This site on the bacterial ribonuclease VapC posed a mixed chemical problem. Its mostly helical surface carried aromatic and aliphatic side chains alongside many acidic ones, so a binder had to cover greasy groups while leaving nearby charges either paired or in water. The binder was a nanobody (VHH), and residues were numbered sequentially along each chain, without an antibody numbering scheme. All structures and binding outcomes described here were computed, and none was measured.

Target sequence: MKRYVLDSYALIAYFEGEEGAETVAGIFKDALADKAEVFLCVVNWGEMYYIALREGGDDEAELYRSTLVKYPITIIEANKELTLQAARYKAFHRISYADAYAAALTKLRKAALVTGDKEFKSLEKEITIHWIN

Starting nanobody: EVQLVESGGGLVQAGGSLRLFCAASGFIVSTYTMAWLRQAPGKRREWVAMIGIDDMPVYADSVKDRFTISRDNAKNTVSLQMNSLKPEDTAIYFCAALRRSPDSDDGKRLHWGQGTQVTVSS

Predicted structure:
Amino acid sequence: MKRYVLDSYALIAYFEGEEGAETVAGIFKDALADKAEVFLCVVNWGEMYYIALREGGDDEAELYRSTLVKYPITIIEANKELTLQAARYKAFHRISYADAYAAALTKLRKAALVTGDKEFKSLEKEITIHWIN
Amino acid sequence: EVQLVESGGGLVQAGGSLRLFCAASGFIVSTYTMAWLRQAPGKRREWVAMIGIDDMPVYADSVKDRFTISRDNAKNTVSLQMNSLKPEDTAIYFCAALRRSPDSDDGKRLHWGQGTQVTVSS
């Protein structure tokens, strides 16, 4: 069974019809058919929320928050093990801390990270990246 | 200019059915997530149905199994079939598009129309 981690880039691409949206839709289809597992770190879930809140206000943020629970995504809480792995990636790579959590979850779940954010390029030797652009 | 125009609202008795339509111009409905929201008097606007680019629908618990969202790409429209209507479904219904944050001239992120009134009498 394939395992995927999404970041906020991938979620926004899907919801807003950007490049890579159809790739993310295919992953959801596989998850609904029990052919894949899809994970989202709670830190990246919060990143999607604050971007929507800042740019579109309460209506947009609440739309994303309340609808995401209907998708075949398992939201993963940030524990100490995940946080230490994220901290290591943040210490040695030029990425945001939120991106470091997505990379850490990808590593620990032996998954592929679904993203178009080129900041992850320095991590290609450490984790499998499924580029959507 | 991006526009969304809702239609099909009206007065209907409890247990009845109504079909809402949303005509879009200035963009192609199949390239974005489309949604229906509603606002009852004195309440916050709430989401009721959403359809992704893959035609995957999701529904609020309050309307699940009674409402059906669909998209007609040939007509560039989205519709909401509402069955087994209840008085608590009385609201102004808005069609909305989730669009990318503004690389467009008008700067808008989330677009919706003027709404269409649905009134369900007991």
């Amino acid at each position: 069974m394939k395992r995927y981690v999404l970041d906020s880039y991938a979620l926004i691409a899907y919801f807003e019809g950007e490049e890579g949206a159809e790739t993310v839709a295919g992953i959801f289809k596989d998850a609904l058919a029990d052919k894949a597992e899809v994970f989202l770190c709670v830190v990246n879930w919060g990143e999607m929320y604050y971007i929507a809140l800042r740019e579109g206000g309460d209506d947009e943020a609440e739309l994303y928050r309340s609808t995401l629970v209907k998708y075949p995504i398992t939201i993963i809480e940030a524990n100490k093990e995940l946080t230490l792995q994220a901290a290591r990636y943040k210490a040695f790579h030029r990425i945001s801390y939120a991106d470091a959590y997505a990379a850490a979850l990808t590593k620990l779940r032996k998954a592929a990270l679904v993203t178009g954010d080129k900041e992850f390029k320095s991590l290609e030797k450490e984790i499998t990246i499924h580029w959507i652009n | 200019e991006v526009q969304l125009v809702e239609s099909g609202g009206g007065l209907v008795q409890a247990g009845g059915s109504l079909r809402l339509f949303c005509a879009a111009s200035g963009f192609i409905v199949s390239t974005y997530t489309m949604a229906w929201l509603r606002q009852a008097p004195g309440k916050r606007r709430e989401w009721v149905a959403m359809i992704g680019i893959d035609d995957m629908p999701v529904y609020a618990d309050s309307v699940k199994d009674r409402f059906t969202i669909s998209r007609d790409n040939a007509k560039n429209t989205v519709s909401l079939q509402m069955n087994s209507l209840k008085p608590e479904d009385t609201a102004i219904y808005f069609c909305a598009a989730l669009r990318r944050s503004p690389d467009s001239d008008d700067g808008k992120r989330l677009h919706w129309g003027q709404g269409t009134q649905v009134t369900v009498s007991s």

In the starting model, CDR1 lay against the target's F15 and E16. CDR2 and the framework residue W47 covered a largely nonpolar patch that included the target's Y14, A25, L63 and Y71, while CDR3 reached its E16, E18, E55 and E60. Each variant was made from the current lead, initially this design, and compared with it.

If L98I were made in CDR3, binding would probably be about the same. Isoleucine rested on the target's L63 and Y64 just as leucine had, suggesting that either shape suited this nonpolar spot. Elsewhere, binder T33 lost its packing and backbone-to-backbone hydrogen bond with target F15, and binder I53 left target Y14, at no evident cost. The edit was not kept.

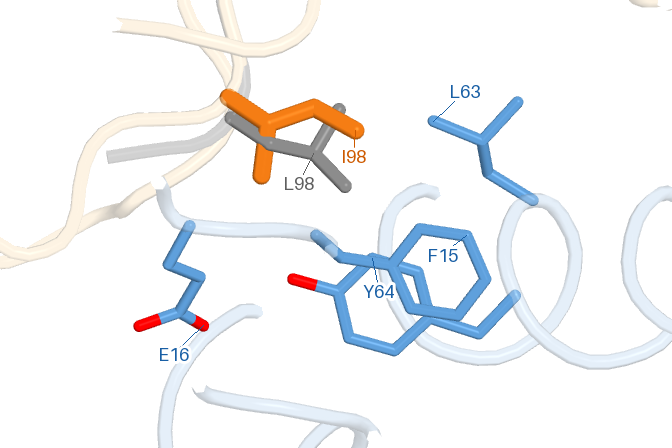
L98I near target F15, E16, L63 and Y64, with the old side chain in gray, the new one in orange and target residues in blue. Each close-up shows one of several predicted models, with close polar atoms joined by dashes; the description keeps to bonds found in a majority of the models.

There was reason to expect that L110V, also in CDR3, made binding neither stronger nor weaker. Leucine had leaned on target E60. Valine retained that contact, hydrogen-bonded to E60 through its backbone and reached target L63. Losses elsewhere, including the salt bridge from binder R100 to target E18, may have offset these gains. The current lead kept its leucine.

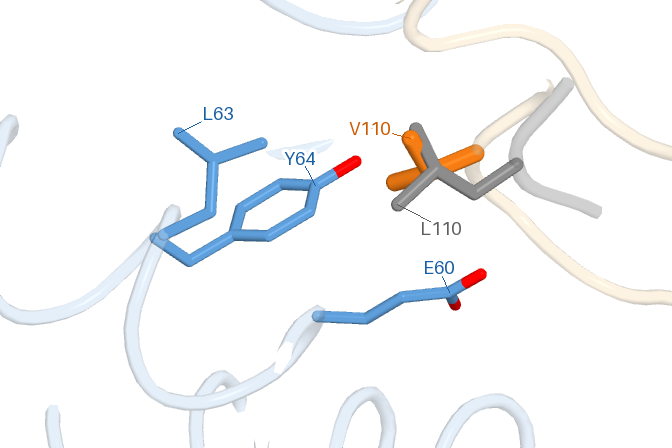
L110V with target E60, L63 and Y64.

G52L was evaluated in CDR2, and this variant was predicted to bind far more weakly than the current lead. Glycine had only grazed target Y14, whereas leucine pressed against Y14, F15 and Y71. However, binder T33 lost part of its hold on target F15, and binder W47 came off target T67. The new packing may have come at the expense of the surrounding fit, and the edit was dropped.

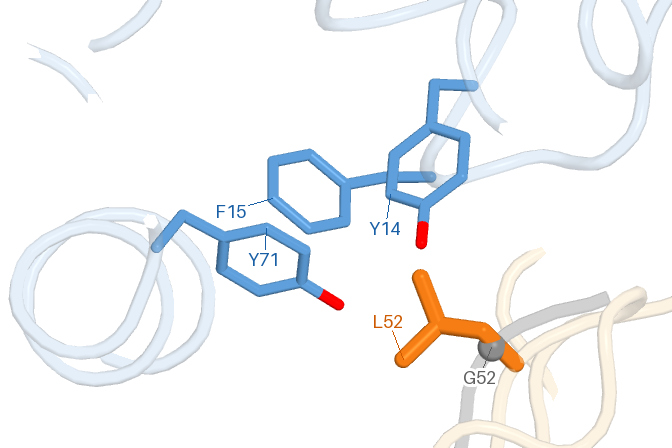
G52L beside target Y14, F15 and Y71.

Had R109Y been made in CDR3, binding would probably have been severely compromised. Arginine had formed salt bridges with the target's E16, E55 and E60, and with tyrosine the nanobody could not be placed reliably. There were no new contacts to interpret, but removing a positive charge from this acidic cluster was a plausible cause. R109 was retained.

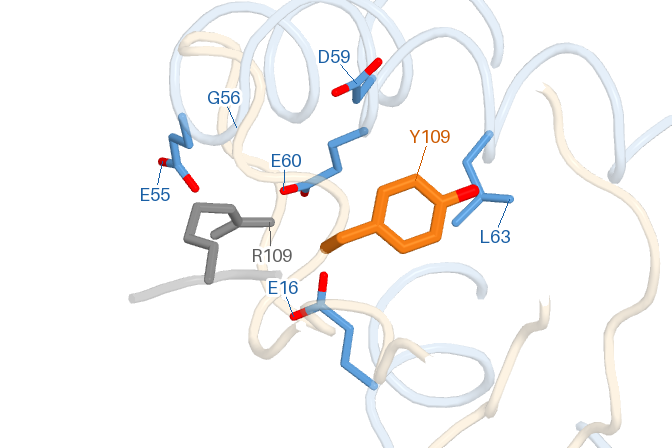
R109Y laid onto the earlier design's pose, with target E16, E55, G56, D59, E60 and L63.

G52V was expected to leave binding essentially unchanged. Valine turned glycine's marginal contact with target Y14 into real packing, and binder L98 gained target F15. Binder T33 lost the same F15 contacts as in G52L, so those losses alone could not explain the leucine result. Valine was tolerated here but was not carried forward.

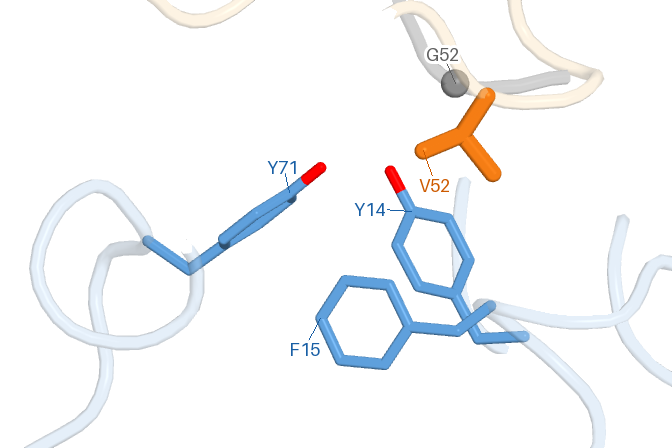
G52V beside target Y14, F15 and Y71.

When L110D was evaluated, the variant was predicted to bind more weakly than the current lead. Leucine's packing against target E60 disappeared, and aspartate found no lasting partner. Binder R109 also lost its salt bridge to target E55. A carboxylate probably made a poor substitute for a nonpolar side chain next to an acidic surface, and the edit was discarded.

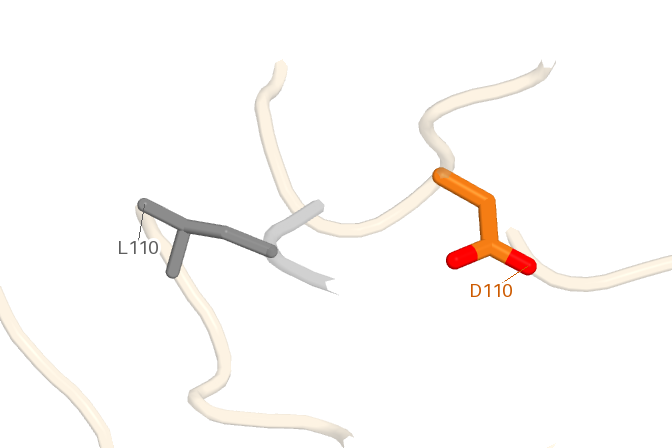
L110D with the old binder laid onto the new pose and no target residue close enough to draw.

If R99N were made in CDR3, binding would probably be unaffected. Neither arginine nor asparagine held a persistent contact with the target, and the only gain was binder L98 touching target E60. Unlike R109, this arginine had no acidic partner, which may explain why its charge was dispensable. The current lead stayed as it was.

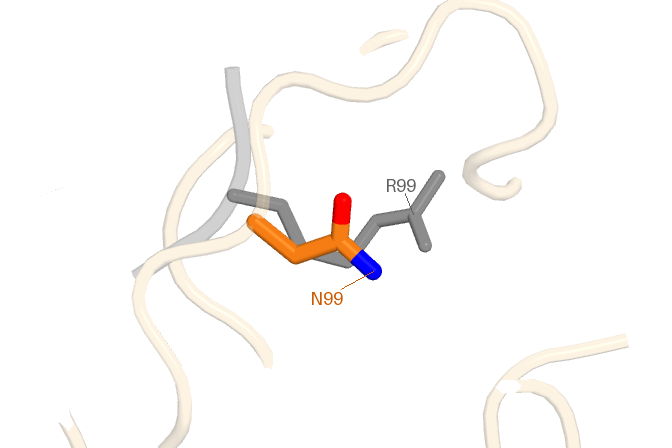
R99N, with no target residue close enough to draw.

There was reason to expect that T33N, in CDR1, made binding stronger. Threonine had packed against target F15 and hydrogen-bonded to its backbone. Asparagine bonded to the backbones of both Y14 and F15 and rested against Y14, suggesting that its longer amide side chain better matched this stretch of main chain. Binder Y32 gained target G17 and binder L98 gained F15, although binder D54 let go of Y14 and binder M50 left target L63. This variant became the current lead.

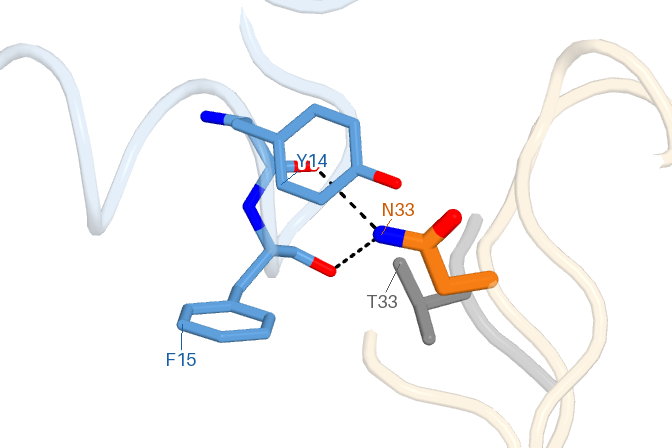
T33N with target Y14 and F15.

R100P was evaluated in CDR3, and its computed binding was far weaker than that of the current lead. Arginine had lain against target E16, while proline touched both E16 and E18, so the contacts did not explain the drop. Proline removed a positive charge and restricted the loop's backbone, and either could have mattered. The edit was not kept.

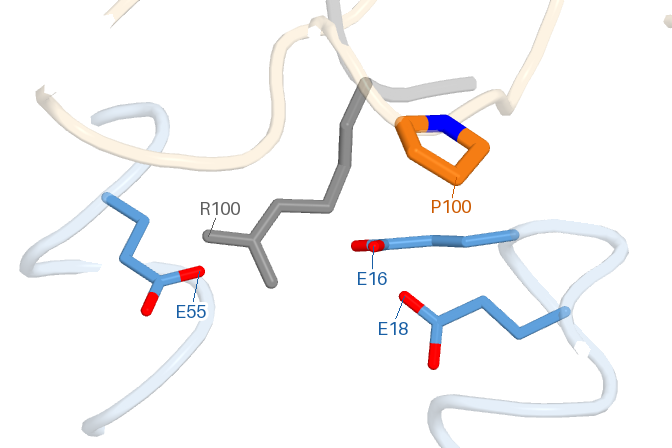
R100P near target E16, E18 and E55.

With I53R in CDR2, binding would probably be greatly weakened. Isoleucine had covered the target's A21, E22 and A25 along a helix. Arginine kept A21 and formed a salt bridge with E22, but gave up the rest of that packing. An ion pair apparently could not replace a compact nonpolar side chain seated over small alanines, and I53 stayed.

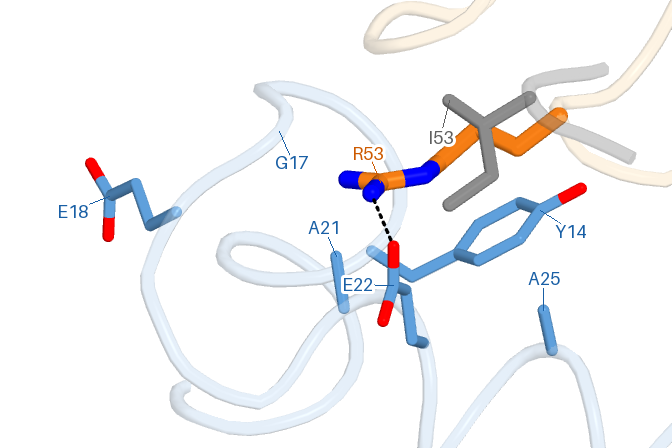
I53R with target Y14, G17, E18, A21, E22 and A25.

N33E was expected to make binding much weaker. Asparagine had hydrogen-bonded to the target backbone at Y14 and F15, whereas the glutamate variant gave no trustworthy arrangement of the complex. A likely reason was that a glutamate side chain could not donate hydrogen bonds to backbone carbonyls and brought negative charge toward an acidic target. The current lead kept N33.

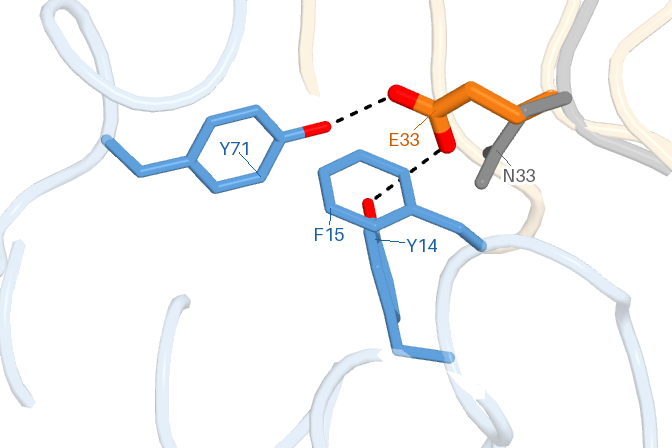
N33E near target Y14, F15 and Y71.

On evaluation, L110T was predicted to bind far more weakly than the current lead. Leucine had rested on target E60, but with threonine no dependable binding position emerged. Threonine resembled the tolerated valine in shape, with a hydroxyl in place of a methyl. Together with L110D, this suggested a preference for nonpolar side chains, although valine and aspartate had been tried before T33N. The edit was dropped.

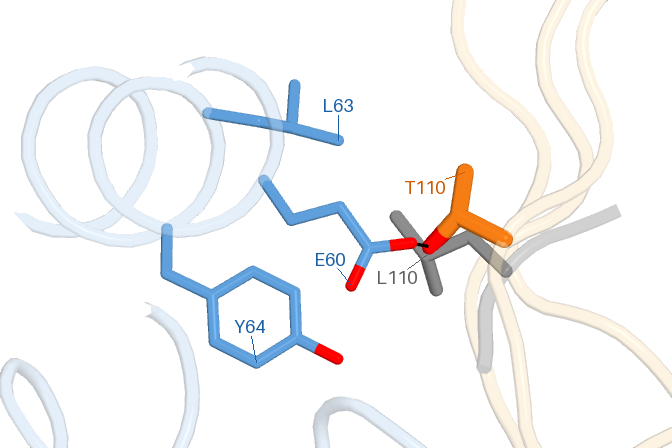
L110T with target E60, L63 and Y64.

If R100Y were made, binding would probably be badly compromised. Arginine's packing against target E16 gave way to a hydrogen bond between their backbones. Binder R44 gained a salt bridge to target D58 and binder W47 a hydrogen bond to target S66, while binder Y32 lost target G17. As with proline, the missing positive charge may have outweighed the added contacts. R100 was retained.

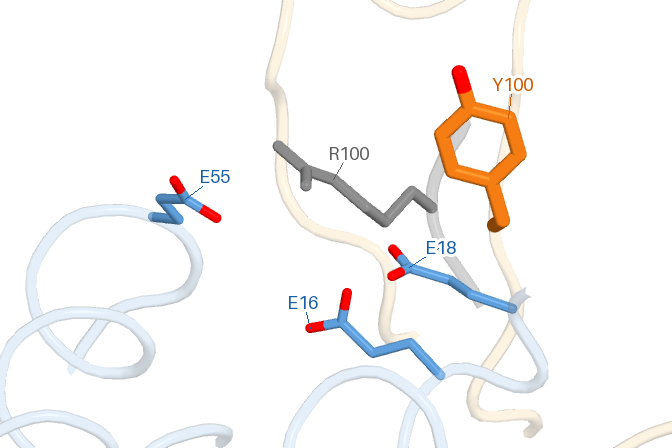
R100Y near target E16, E18 and E55.

There were grounds to expect that K108G, in CDR3, made binding stronger. Lysine and glycine each only brushed target E55, and the gains appeared elsewhere. New hydrogen bonds joined binder R100 to target Y64, binder R109 to the backbone of target G56, and binder W112 to target E60. Glycine's backbone freedom may have let the loop settle differently against the surface. This variant, carrying both T33N and K108G, became the current lead.

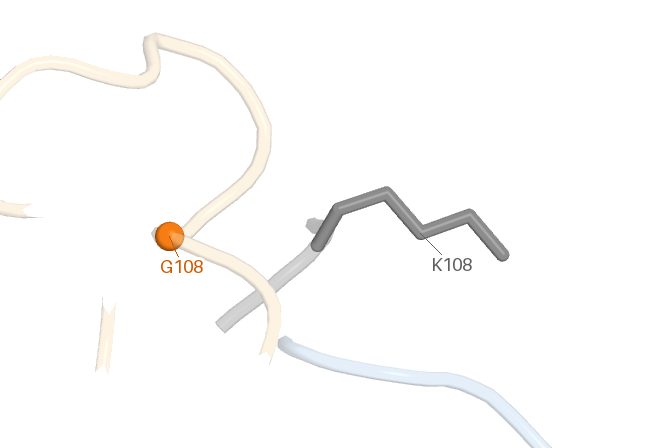
K108G with the old binder laid onto the new pose and no target residue near enough to draw.

R100P was evaluated again, now alongside G108, and was predicted to bind more weakly than the current lead. Here arginine had formed salt bridges with the target's E16, E55 and E60 and a hydrogen bond with Y64, while proline merely lay against E16 and E18. The hydrogen bonds recently gained by binder R109 and W112 also vanished. New contacts elsewhere apparently did not make up for this network, and the edit was discarded.

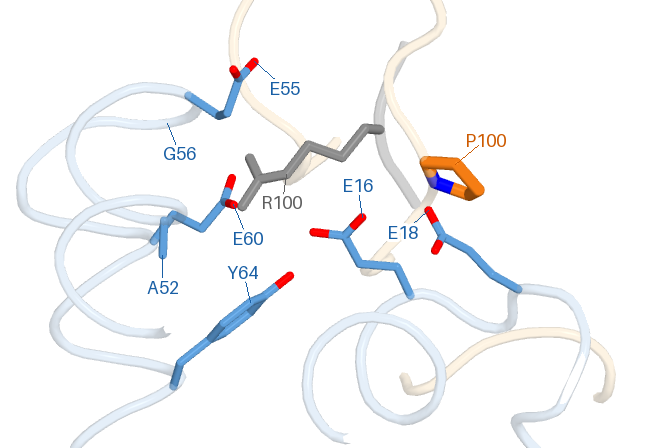
R100P among target E16, E18, A52, E55, G56, E60 and Y64.

Had R99K been made, binding would probably have stayed about the same. Arginine had only skimmed target E16, and lysine made no sustained contact. This agreed with R99N in suggesting that the side chain contributed little to the interface. The current lead was unchanged.

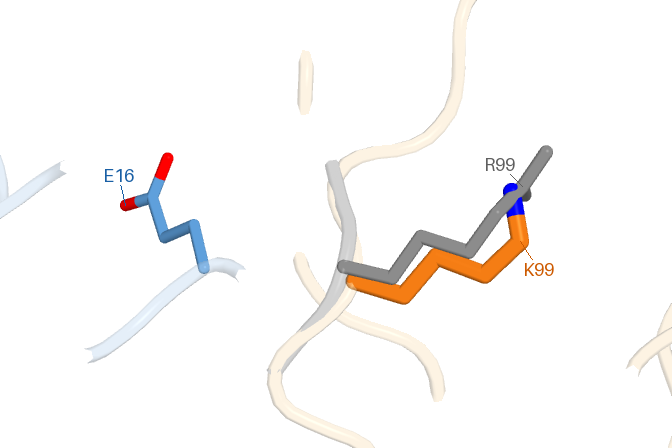
R99K near target E16.

There was reason to expect that G52A made binding far weaker. Alanine, like glycine, scarcely met target Y14. Farther away, binder Y32 and R100 lost their packing against target E16, R100 exchanged its salt bridge with target E60 for one with E18, and binder R109 paired with E16. The local contacts did not explain this, nor did size alone, since the larger valine had been tolerated in the starting design. The intervening edits may have changed what the position could accept. Glycine was kept.

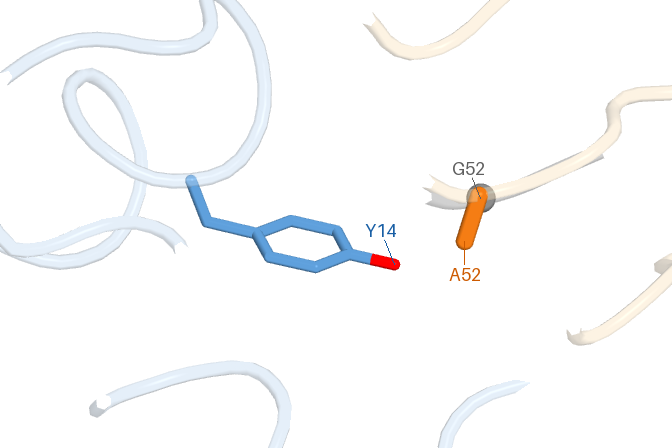
G52A beside target Y14.

The best design overall carried T33N and K108G. It was predicted to bind far better than the starting nanobody, and its interface was modelled with confidence.

Final nanobody: EVQLVESGGGLVQAGGSLRLFCAASGFIVSTYNMAWLRQAPGKRREWVAMIGIDDMPVYADSVKDRFTISRDNAKNTVSLQMNSLKPEDTAIYFCAALRRSPDSDDGGRLHWGQGTQVTVSS

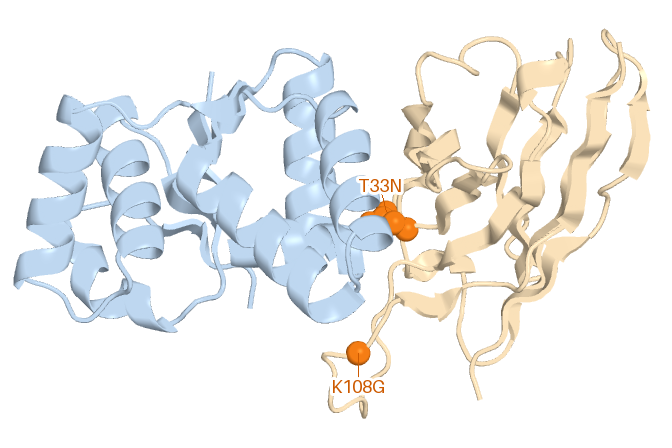
The whole final complex, with the target in pale blue, the binder in pale orange and the side chains that differ from the start as orange spheres.

Taken together, the predictions favored a binder that met each part of this site with its own chemistry. At binder position 33, they favored a neutral amide able to hydrogen-bond to the target backbone at Y14 and F15. Nonpolar side chains suited the packing positions: isoleucine at 53 over the target's A21 and A25, leucine or isoleucine at 98 against its L63 and Y64, and leucine or valine at 110 beside its E60. Binder W47, M50, M56 and V58 added packing, and binder R45 and D61 paired with target D59 and K70 respectively, but these positions were never varied.

For the target's acidic cluster of E16, E55 and E60, the predictions favored arginine at binder positions 100 and 109, with glycine at 108. R109 supplied the salt bridges to this cluster at the start, and R100 did so in the final design. Placement seemed to matter more than total charge, since position 99 accepted a neutral residue and replacing K108 with glycine helped.

The predictions argued against glutamate at 33, arginine at 53, aspartate or threonine at 110, proline or tyrosine at 100, and tyrosine at 109. Glycine remained the safest choice at 52, where no replacement improved predicted binding, even when it touched more of the target.